# Changing a minibinder against a Rhodospirillales exo-alpha-sialidase

The target was an exo-alpha-sialidase from Rhodospirillales, possibly a single domain of it. The binding site lay across strands bearing aromatic side chains and the loops beside them, and the starting design was an 81-residue helical minibinder.

Target sequence: MTIALVDGFFTEAGSSDQVSLKDRFNLSLHGNFTATVVLQRSFDRGVTWHAVEALTAPIQTTGDEPEAYVNYRLSCTSYTAGPVFYRLSQ

Starting binder: SQVERMAKALVKAGISPEKARKAAKLIMRGYNFNQGRNAEEEGEEDDEELTEEELDEMEEQAGDKFSGAFEMAKEAAKKAS

A model of the two together, with the target as the first chain:
Amino acid sequence: MTIALVDGFFTEAGSSDQVSLKDRFNLSLHGNFTATVVLQRSFDRGVTWHAVEALTAPIQTTGDEPEAYVNYRLSCTSYTAGPVFYRLSQ
Amino acid sequence: SQVERMAKALVKAGISPEKARKAAKLIMRGYNFNQGRNAEEEGEEDDEELTEEELDEMEEQAGDKFSGAFEMAKEAAKKAS
Repeated sequence: MTIALVDGFFTEAGSSDQVSLKDRFNLSLHGNFTATVVLQRSFDRGVTWHAVEALTAPIQTTGDEPEAYVNYRLSCTSYTAGPVFYRLSQ
Repeated sequence: SQVERMAKALVKAGISPEKARKAAKLIMRGYNFNQGRNAEEEGEEDDEELTEEELDEMEEQAGDKFSGAFEMAKEAAKKAS
């Protein structure tokens, strides 16, 4: 059973919905795309966002967030071709 | 729904609403297959299938922004045949 999930796609620059993640979580980017997607996190419930990692190619990986009440999202900062399909979950 | 989001994006790129809706369904079907998800809407009754030629025409009209989407739609169409 997945407790937290954000999935979707980018067809232009923009940001995904945010999700609260703690401990191990999944990050997936998939598709045939030319774009930059930045994994971001927020310590203030989505008011300010900090870059964690910039991604420019398909990837299947995990992260680890030791602190409670941290929100994550994906932000597509440049977009040429896609879509970029994404998933953040635990 | 994500199908509706994809269809709206295709309409914005100039695809007719009817063709955009059909293409969006096929694109999302291809994405779900690649993710291993079940095809809850795969018991579709009357989906008019798009030919590869029609998909190529829409891809040309929509441009590079959607090239990956149409690649996925073509793969889904092949598996559905």

All structures and binding outcomes here were computed, and none was measured.

At the start, the binder's helix 1 lay along the target's Asp7, Phe9, Thr11 and Glu12, and helix 2 rested on Phe9 and Phe85. Helix 4 and the loop before it met the target's Tyr79, Gly82, Pro83, Phe85 and Asn32. Each trial was made from the best design so far, the incumbent, and compared with it.

## Trial 1: Q2Y + I27E

The Q2Y + I27E variant was predicted to bind the target worse. In helix 1, the binder's Gln2 had hydrogen-bonded to the backbone of the target's Asp7 and packed against Phe9, while Ile27 in helix 2 grazed Phe85. The variant could not be placed on the target with confidence, so its contacts were unknown. A carboxylate beside a phenyl ring may have been costly, but either change could have been responsible. Neither was kept.

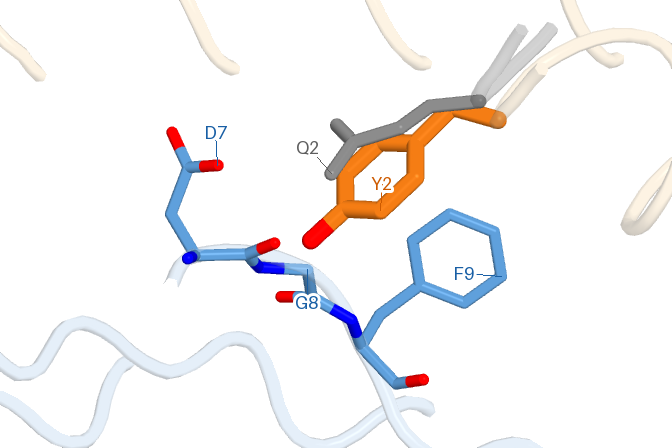
Q2Y near the target's Asp7, Gly8 and Phe9, with the variant laid onto the earlier pose, the old side chain gray, the new one orange and target residues blue. Here and below, any dashes link polar atoms that lie close in one sampled model; the text counts only contacts that most of the models share.

## Trial 2: Q2Y + N34H

When Q2Y + N34H was introduced, the modelled complex was about as tight as before. The binder's Tyr2 packed along the target's Asp7, Gly8 and Phe9, hydrogen-bonding to Asp7 and the Gly8 backbone, but the binder's Met28 lost its packing on Phe9. In helix 2, His34 only brushed the target's His30, as Asn34 had. The incumbent stayed, although the tolerance of tyrosine here made I27E the likelier cause of the previous loss.

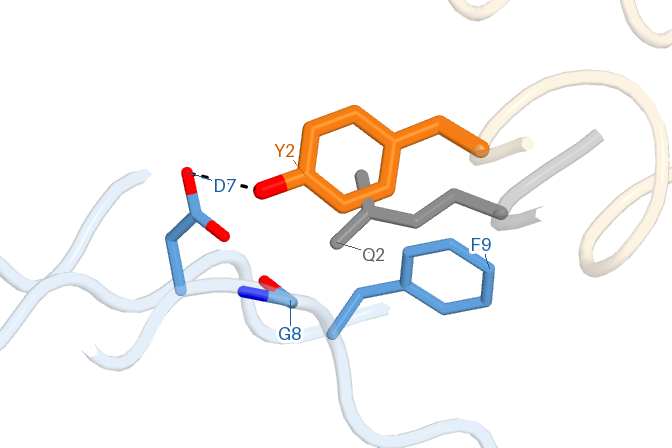
Q2Y beside the target's Asp7, Gly8 and Phe9.

## Trial 3: R5I + R37N

In predicted binding, R5I + R37N left the binder on par with the incumbent. Ile5 in helix 1 still packed on the target's Phe9 but could not make the hydrogen bond that Arg5 had made to its backbone. The binder's loop residue Arg37 had formed a salt bridge with the target's Asp7 while lying near the like-charged Arg87, whereas Asn37 made no lasting contact. The salt bridge from the binder's Lys12 to the target's Glu12 also disappeared. These polar contacts seemed to contribute little on balance, and the pair was dropped.

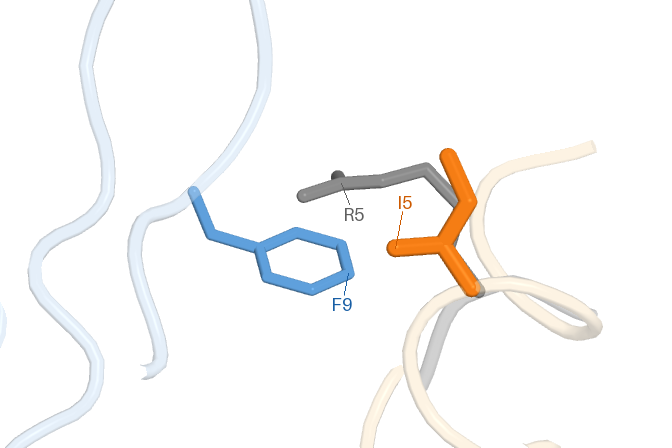
R5I against the target's Phe9.

## Trial 4: G43A

As for G43A, the binder was expected to bind about as well as before. Neither glycine nor alanine at this loop position contacted the target consistently. The binder's Tyr31 gained a hydrogen bond to the backbone of the target's Tyr86, without evident benefit, and Gly43 stayed.

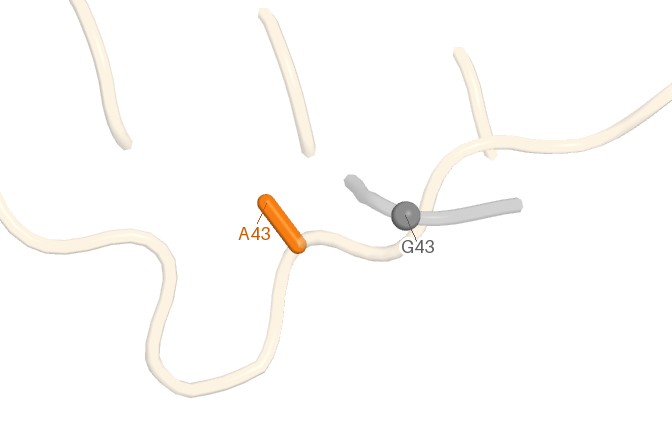
G43A, with the old binder laid onto the new pose and no target residue near enough to draw.

## Trial 5: R37V

With R37V, predicted affinity stayed put. Valine made no persistent contact, removing both the attraction to the target's Asp7 and the repulsion from Arg87. The two effects may have roughly cancelled, or both may have been weak, and either reading also fitted the asparagine in trial 3. Arg37 remained.

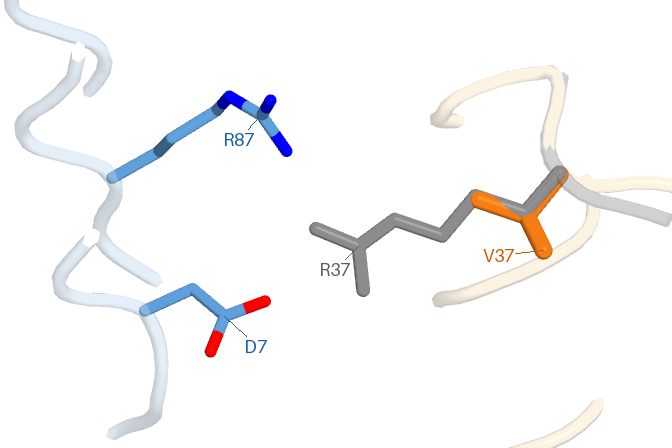
R37V near the target's Asp7 and Arg87.

## Trial 6: R5K + Y31L + D64E + M72D

The R5K + Y31L + D64E + M72D variant probably bound about equally, by the prediction. Lys5 packed on the target's Phe9 without the backbone hydrogen bond. Leu31 in helix 2 kept tyrosine's packing on Phe85 and added His30, which the binder's Gln35 now also packed against. In helix 4, Asp72 traded methionine's packing on Phe85 for a hydrogen bond to the target's Asn32. The loop residue Glu64, like Asp64, only skimmed the target's Thr80, Ala81 and Gly82.

Meanwhile helix 1 loosened, with Gln2 leaving the target's Phe9, Ala9 leaving Thr11 and Lys12 losing Glu12. Gains and losses may have offset each other, and none of the changes was adopted.

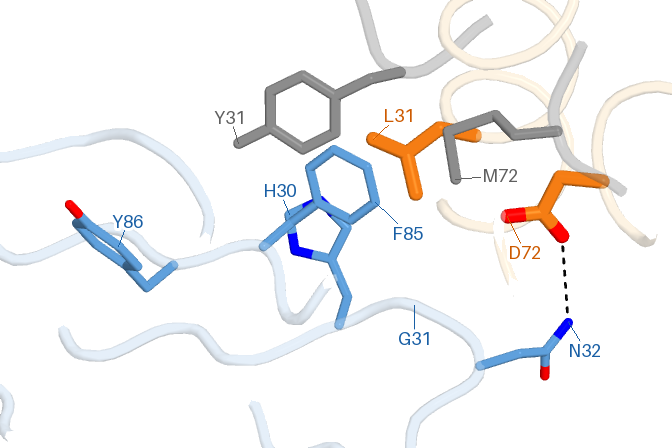
Y31L and M72D among the target's His30, Asn32, Phe85 and Tyr86.

## Trial 7: N34D

When N34D was introduced, the complex was predicted to be tighter. Asn34 had hardly reached the target's His30, but Asp34 hydrogen-bonded to it and packed against it. A carboxylate is a good acceptor for an imidazole NH, and engaging the ring probably explained the gain, since histidine at this binder position had made no such bond in trial 2. This variant became the incumbent.

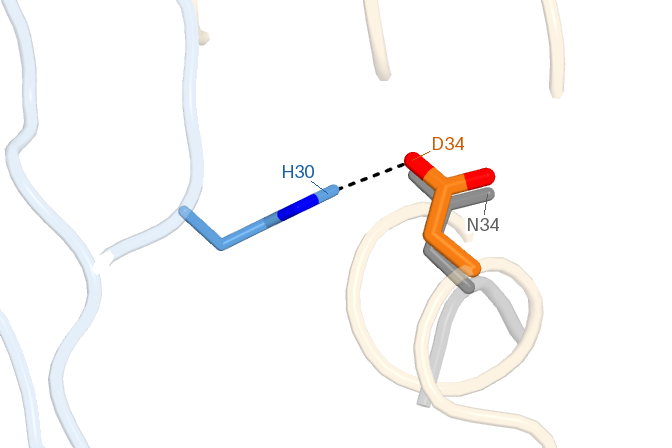
N34D beside the target's His30.

## Trial 8: S67A + E71K

In modelled binding, S67A + E71K made the binder neither superior nor inferior to the incumbent. Both positions lay in helix 4. Ala67 grazed the target's Gly82 just as serine had. Glu71 had hydrogen-bonded to the target's Asn32 in the starting design but had no stable contact in the incumbent, and Lys71 only brushed Asn32. Even a charge reversal seemed tolerable at this margin. The pair was not retained.

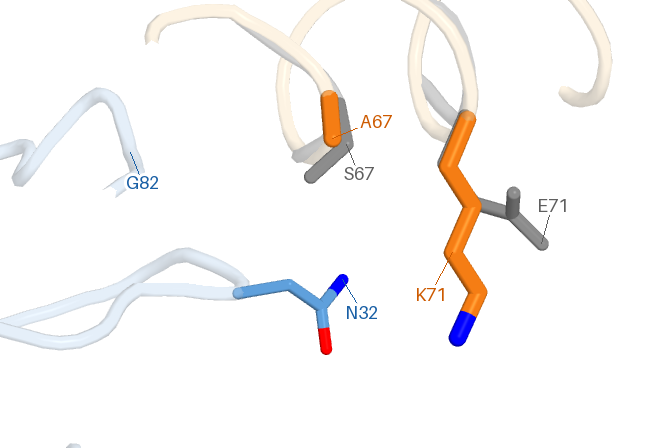
S67A and E71K near the target's Gly82 and Asn32.

## Trial 9: A9G + Q35M + D64N + G68A

As for A9G + Q35M + D64N + G68A, the binder ended up with weaker predicted binding. No reliable pose emerged, leaving only the old contacts to reason from. The binder's Ala9 had packed on the target's Thr11, and Gly68 had made a backbone-to-backbone hydrogen bond with Gly82. Gln35 had lightly touched the target's Ser28, His30 and Gln60, and Asp64 had skimmed Ala81 and Gly82.

Glycine at position 9 would remove a packing methyl and could destabilize helix 1, while a new methyl at 68 might obstruct the close approach of the backbones. Neither explanation was tested alone, and the incumbent stood.

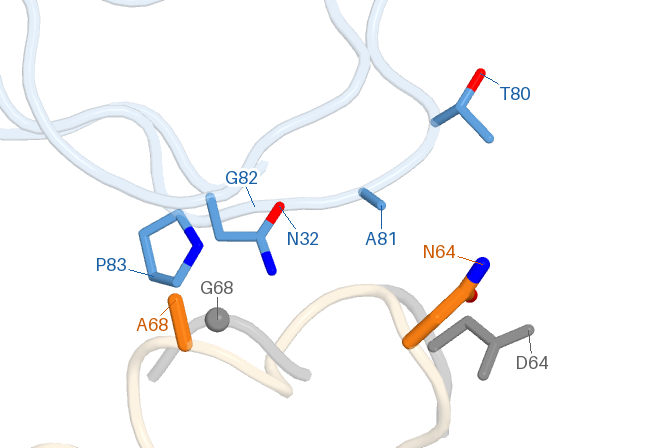
G68A and D64N near the target's Asn32 and its Thr80 to Pro83 stretch.

## Trial 10: R5K

With R5K alone, computed affinity was essentially unchanged. Lysine reproduced both the packing on the target's Phe9 and the hydrogen bond to its backbone. Like arginine, it offered an aliphatic stem with a donor at the tip, so the two appeared interchangeable. The incumbent kept Arg5.

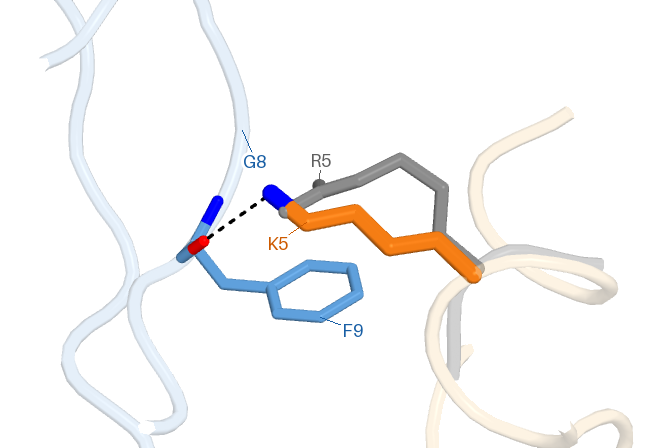
R5K beside the target's Gly8 and Phe9.

## Trial 11: F66M

The F66M variant was predicted to bind better. In the loop before helix 4, the binder's Phe66 had packed on the target's Thr11, and Met66 kept that contact while also reaching Pro83. A flexible hydrophobic chain may have fitted between these residues more easily than a rigid ring. The change was carried forward.

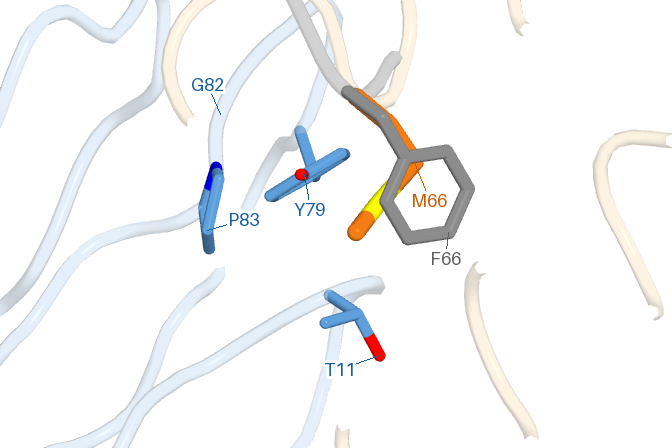
F66M among the target's Thr11, Tyr79, Gly82 and Pro83.

## Trial 12: R5K + Q35M

When R5K + Q35M was introduced, the modelled complex tightened. Lys5 again preserved arginine's contacts with the target's Phe9. In helix 2, Met35 packed on His30, which glutamine had only grazed, and the salt bridge from the binder's Lys12 to the target's Glu12 reappeared.

Because R5K alone had been neutral in the previous incumbent, methionine against the imidazole was the likelier source of the gain, though it was never tested singly. This also suggested that Q35M had not by itself caused the loss in trial 9. Both changes were kept.

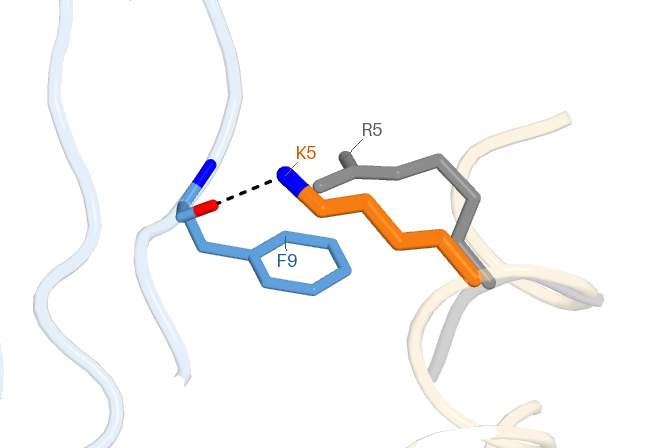
R5K against the target's Phe9.

## Trial 13: M6I + A69V

In predicted binding, M6I + A69V made the binder far inferior to the incumbent. Met6 in helix 1 had packed on the target's Phe9, Pro83 and Phe85, and Ile6 lost Pro83. In helix 4, Val69 kept alanine's contact with Pro83 and added Phe85. The binder's Met66, whose contact with Pro83 varied between models, packed there too. However, Gln2 and Lys5 lost their hydrogen bonds to the target's backbone, and Ala9 came off Thr11.

Two beta-branched side chains in this closely packed region may have pushed helix 1 off its strand, although their effects could not be separated. The pair was discarded.

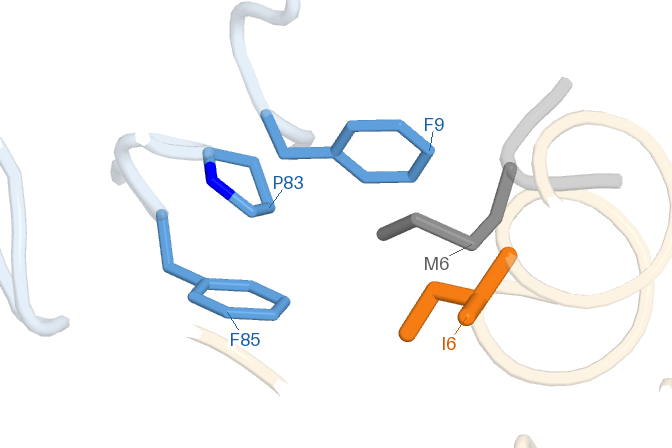
M6I against the target's Phe9, Pro83 and Phe85.

## Trial 14: A39P + E44L

As for A39P + E44L, the binder was computed to bind better. Both positions lay in the long loop after helix 2, and neither held a contact with the target before or after, so the contacts did not explain the result. Proline might have stiffened the loop, and leucine removed a charge from a very acidic stretch, but any benefit from these was conjecture. The variant became the incumbent.

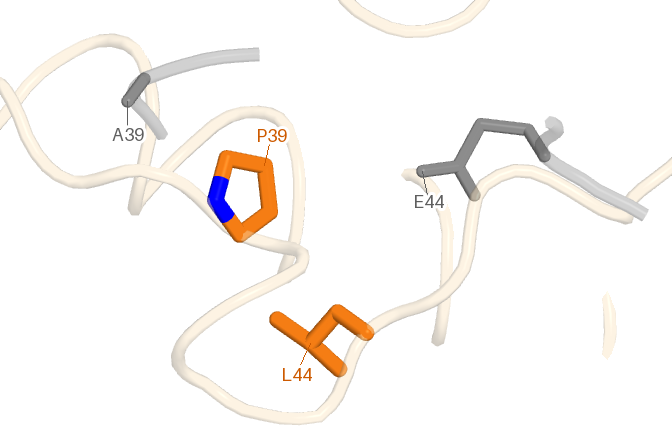
A39P and E44L, with the old binder laid onto the new pose and no target residue within drawing range.

## Trial 15: I27T + F33Y + D47E + M72L

With I27T + F33Y + D47E + M72L, predicted affinity increased. Leu72 packed on the target's Phe85 as methionine had, and Thr27 grazed that ring as isoleucine had. Position 33 in helix 2 and position 47 in the loop stayed without regular target contact. Leucine may have offered a more ordered surface to Phe85, but the contacts gave no clear explanation and no single change could be credited. All four were carried forward.

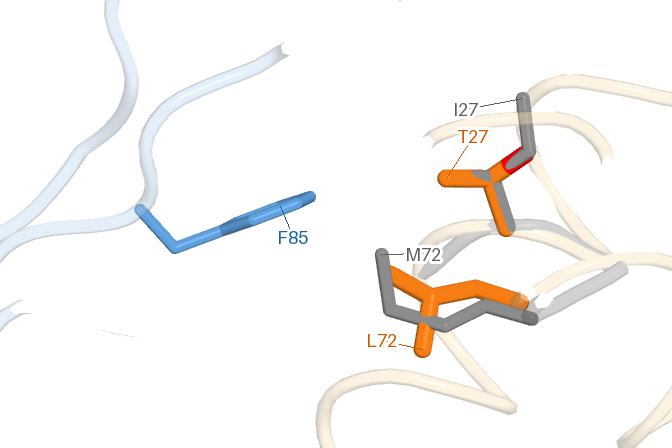
M72L and I27T around the target's Phe85.

## Trial 16: D34Q + K65W

The D34Q + K65W variant was expected to bind about equally well. Gln34 preserved the hydrogen bond and packing with the target's His30, suggesting that engaging the ring mattered more than carrying a negative charge. In the binder's loop, Trp65 kept lysine's packing on the target's Tyr79 and its backbone hydrogen bonds to Tyr79 and Gly82. It also packed on Thr11, with no apparent net benefit, and the incumbent was retained.

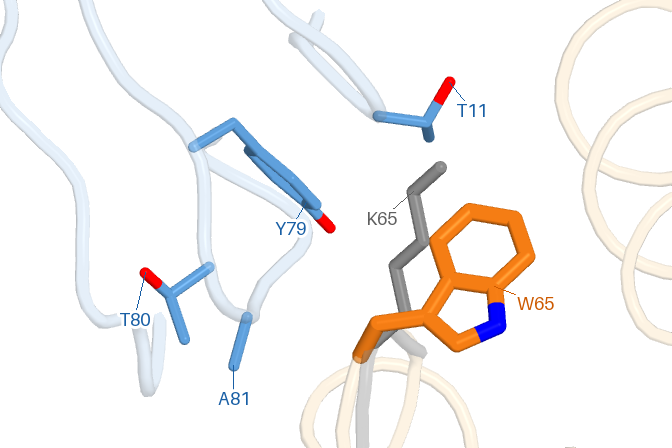
K65W beside the target's Thr11, Tyr79, Thr80 and Ala81.

## The final design

The best design came from trial 15 and carried R5K + I27T + F33Y + N34D + Q35M + A39P + E44L + D47E + F66M + M72L. It was predicted to bind far better than the start, with a confidently modelled interface.

Final binder: SQVEKMAKALVKAGISPEKARKAAKLTMRGYNYDMGRNPEEEGLEDEEELTEEELDEMEEQAGDKMSGAFELAKEAAKKAS

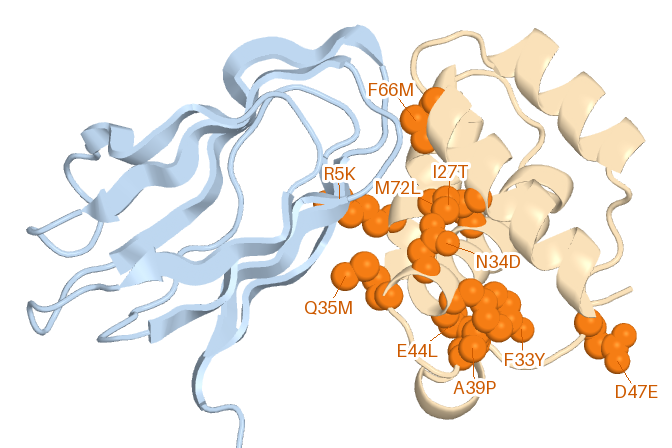
The final complex, with the target pale blue, the binder pale orange and side chains that differ from the start as orange spheres.

## What this target wants from a binder

The predictions favored a hydrophobic cover over the target's Phe9, Pro83 and Phe85, supplied by the binder's Met6, Met28, Tyr31, Ala69 and Leu72. Beside it, Ala9 and Met66 packed on Thr11, with methionine preferred to phenylalanine at 66. The target's His30 was best served by a hydrogen-bonding partner at binder position 34, aspartate or apparently glutamine, probably helped by methionine at 35.

Backbone hydrogen bonds lined the edges, from the binder's Gln2 and Lys5 to the target's Asp7 and Phe9, and from Lys65 and Gly68 to the Tyr79 to Gly82 segment. The binder's positions 5 and 65 accepted different side chains that preserved packing, while the charges at 37 and 71 seemed dispensable.

The predictions argued against beta-branching at binder positions 6 and 69 together. More tentatively, since these changes were only tried in combination, they disfavored glutamate at 27, glycine at 9 and adding a side chain at Gly68.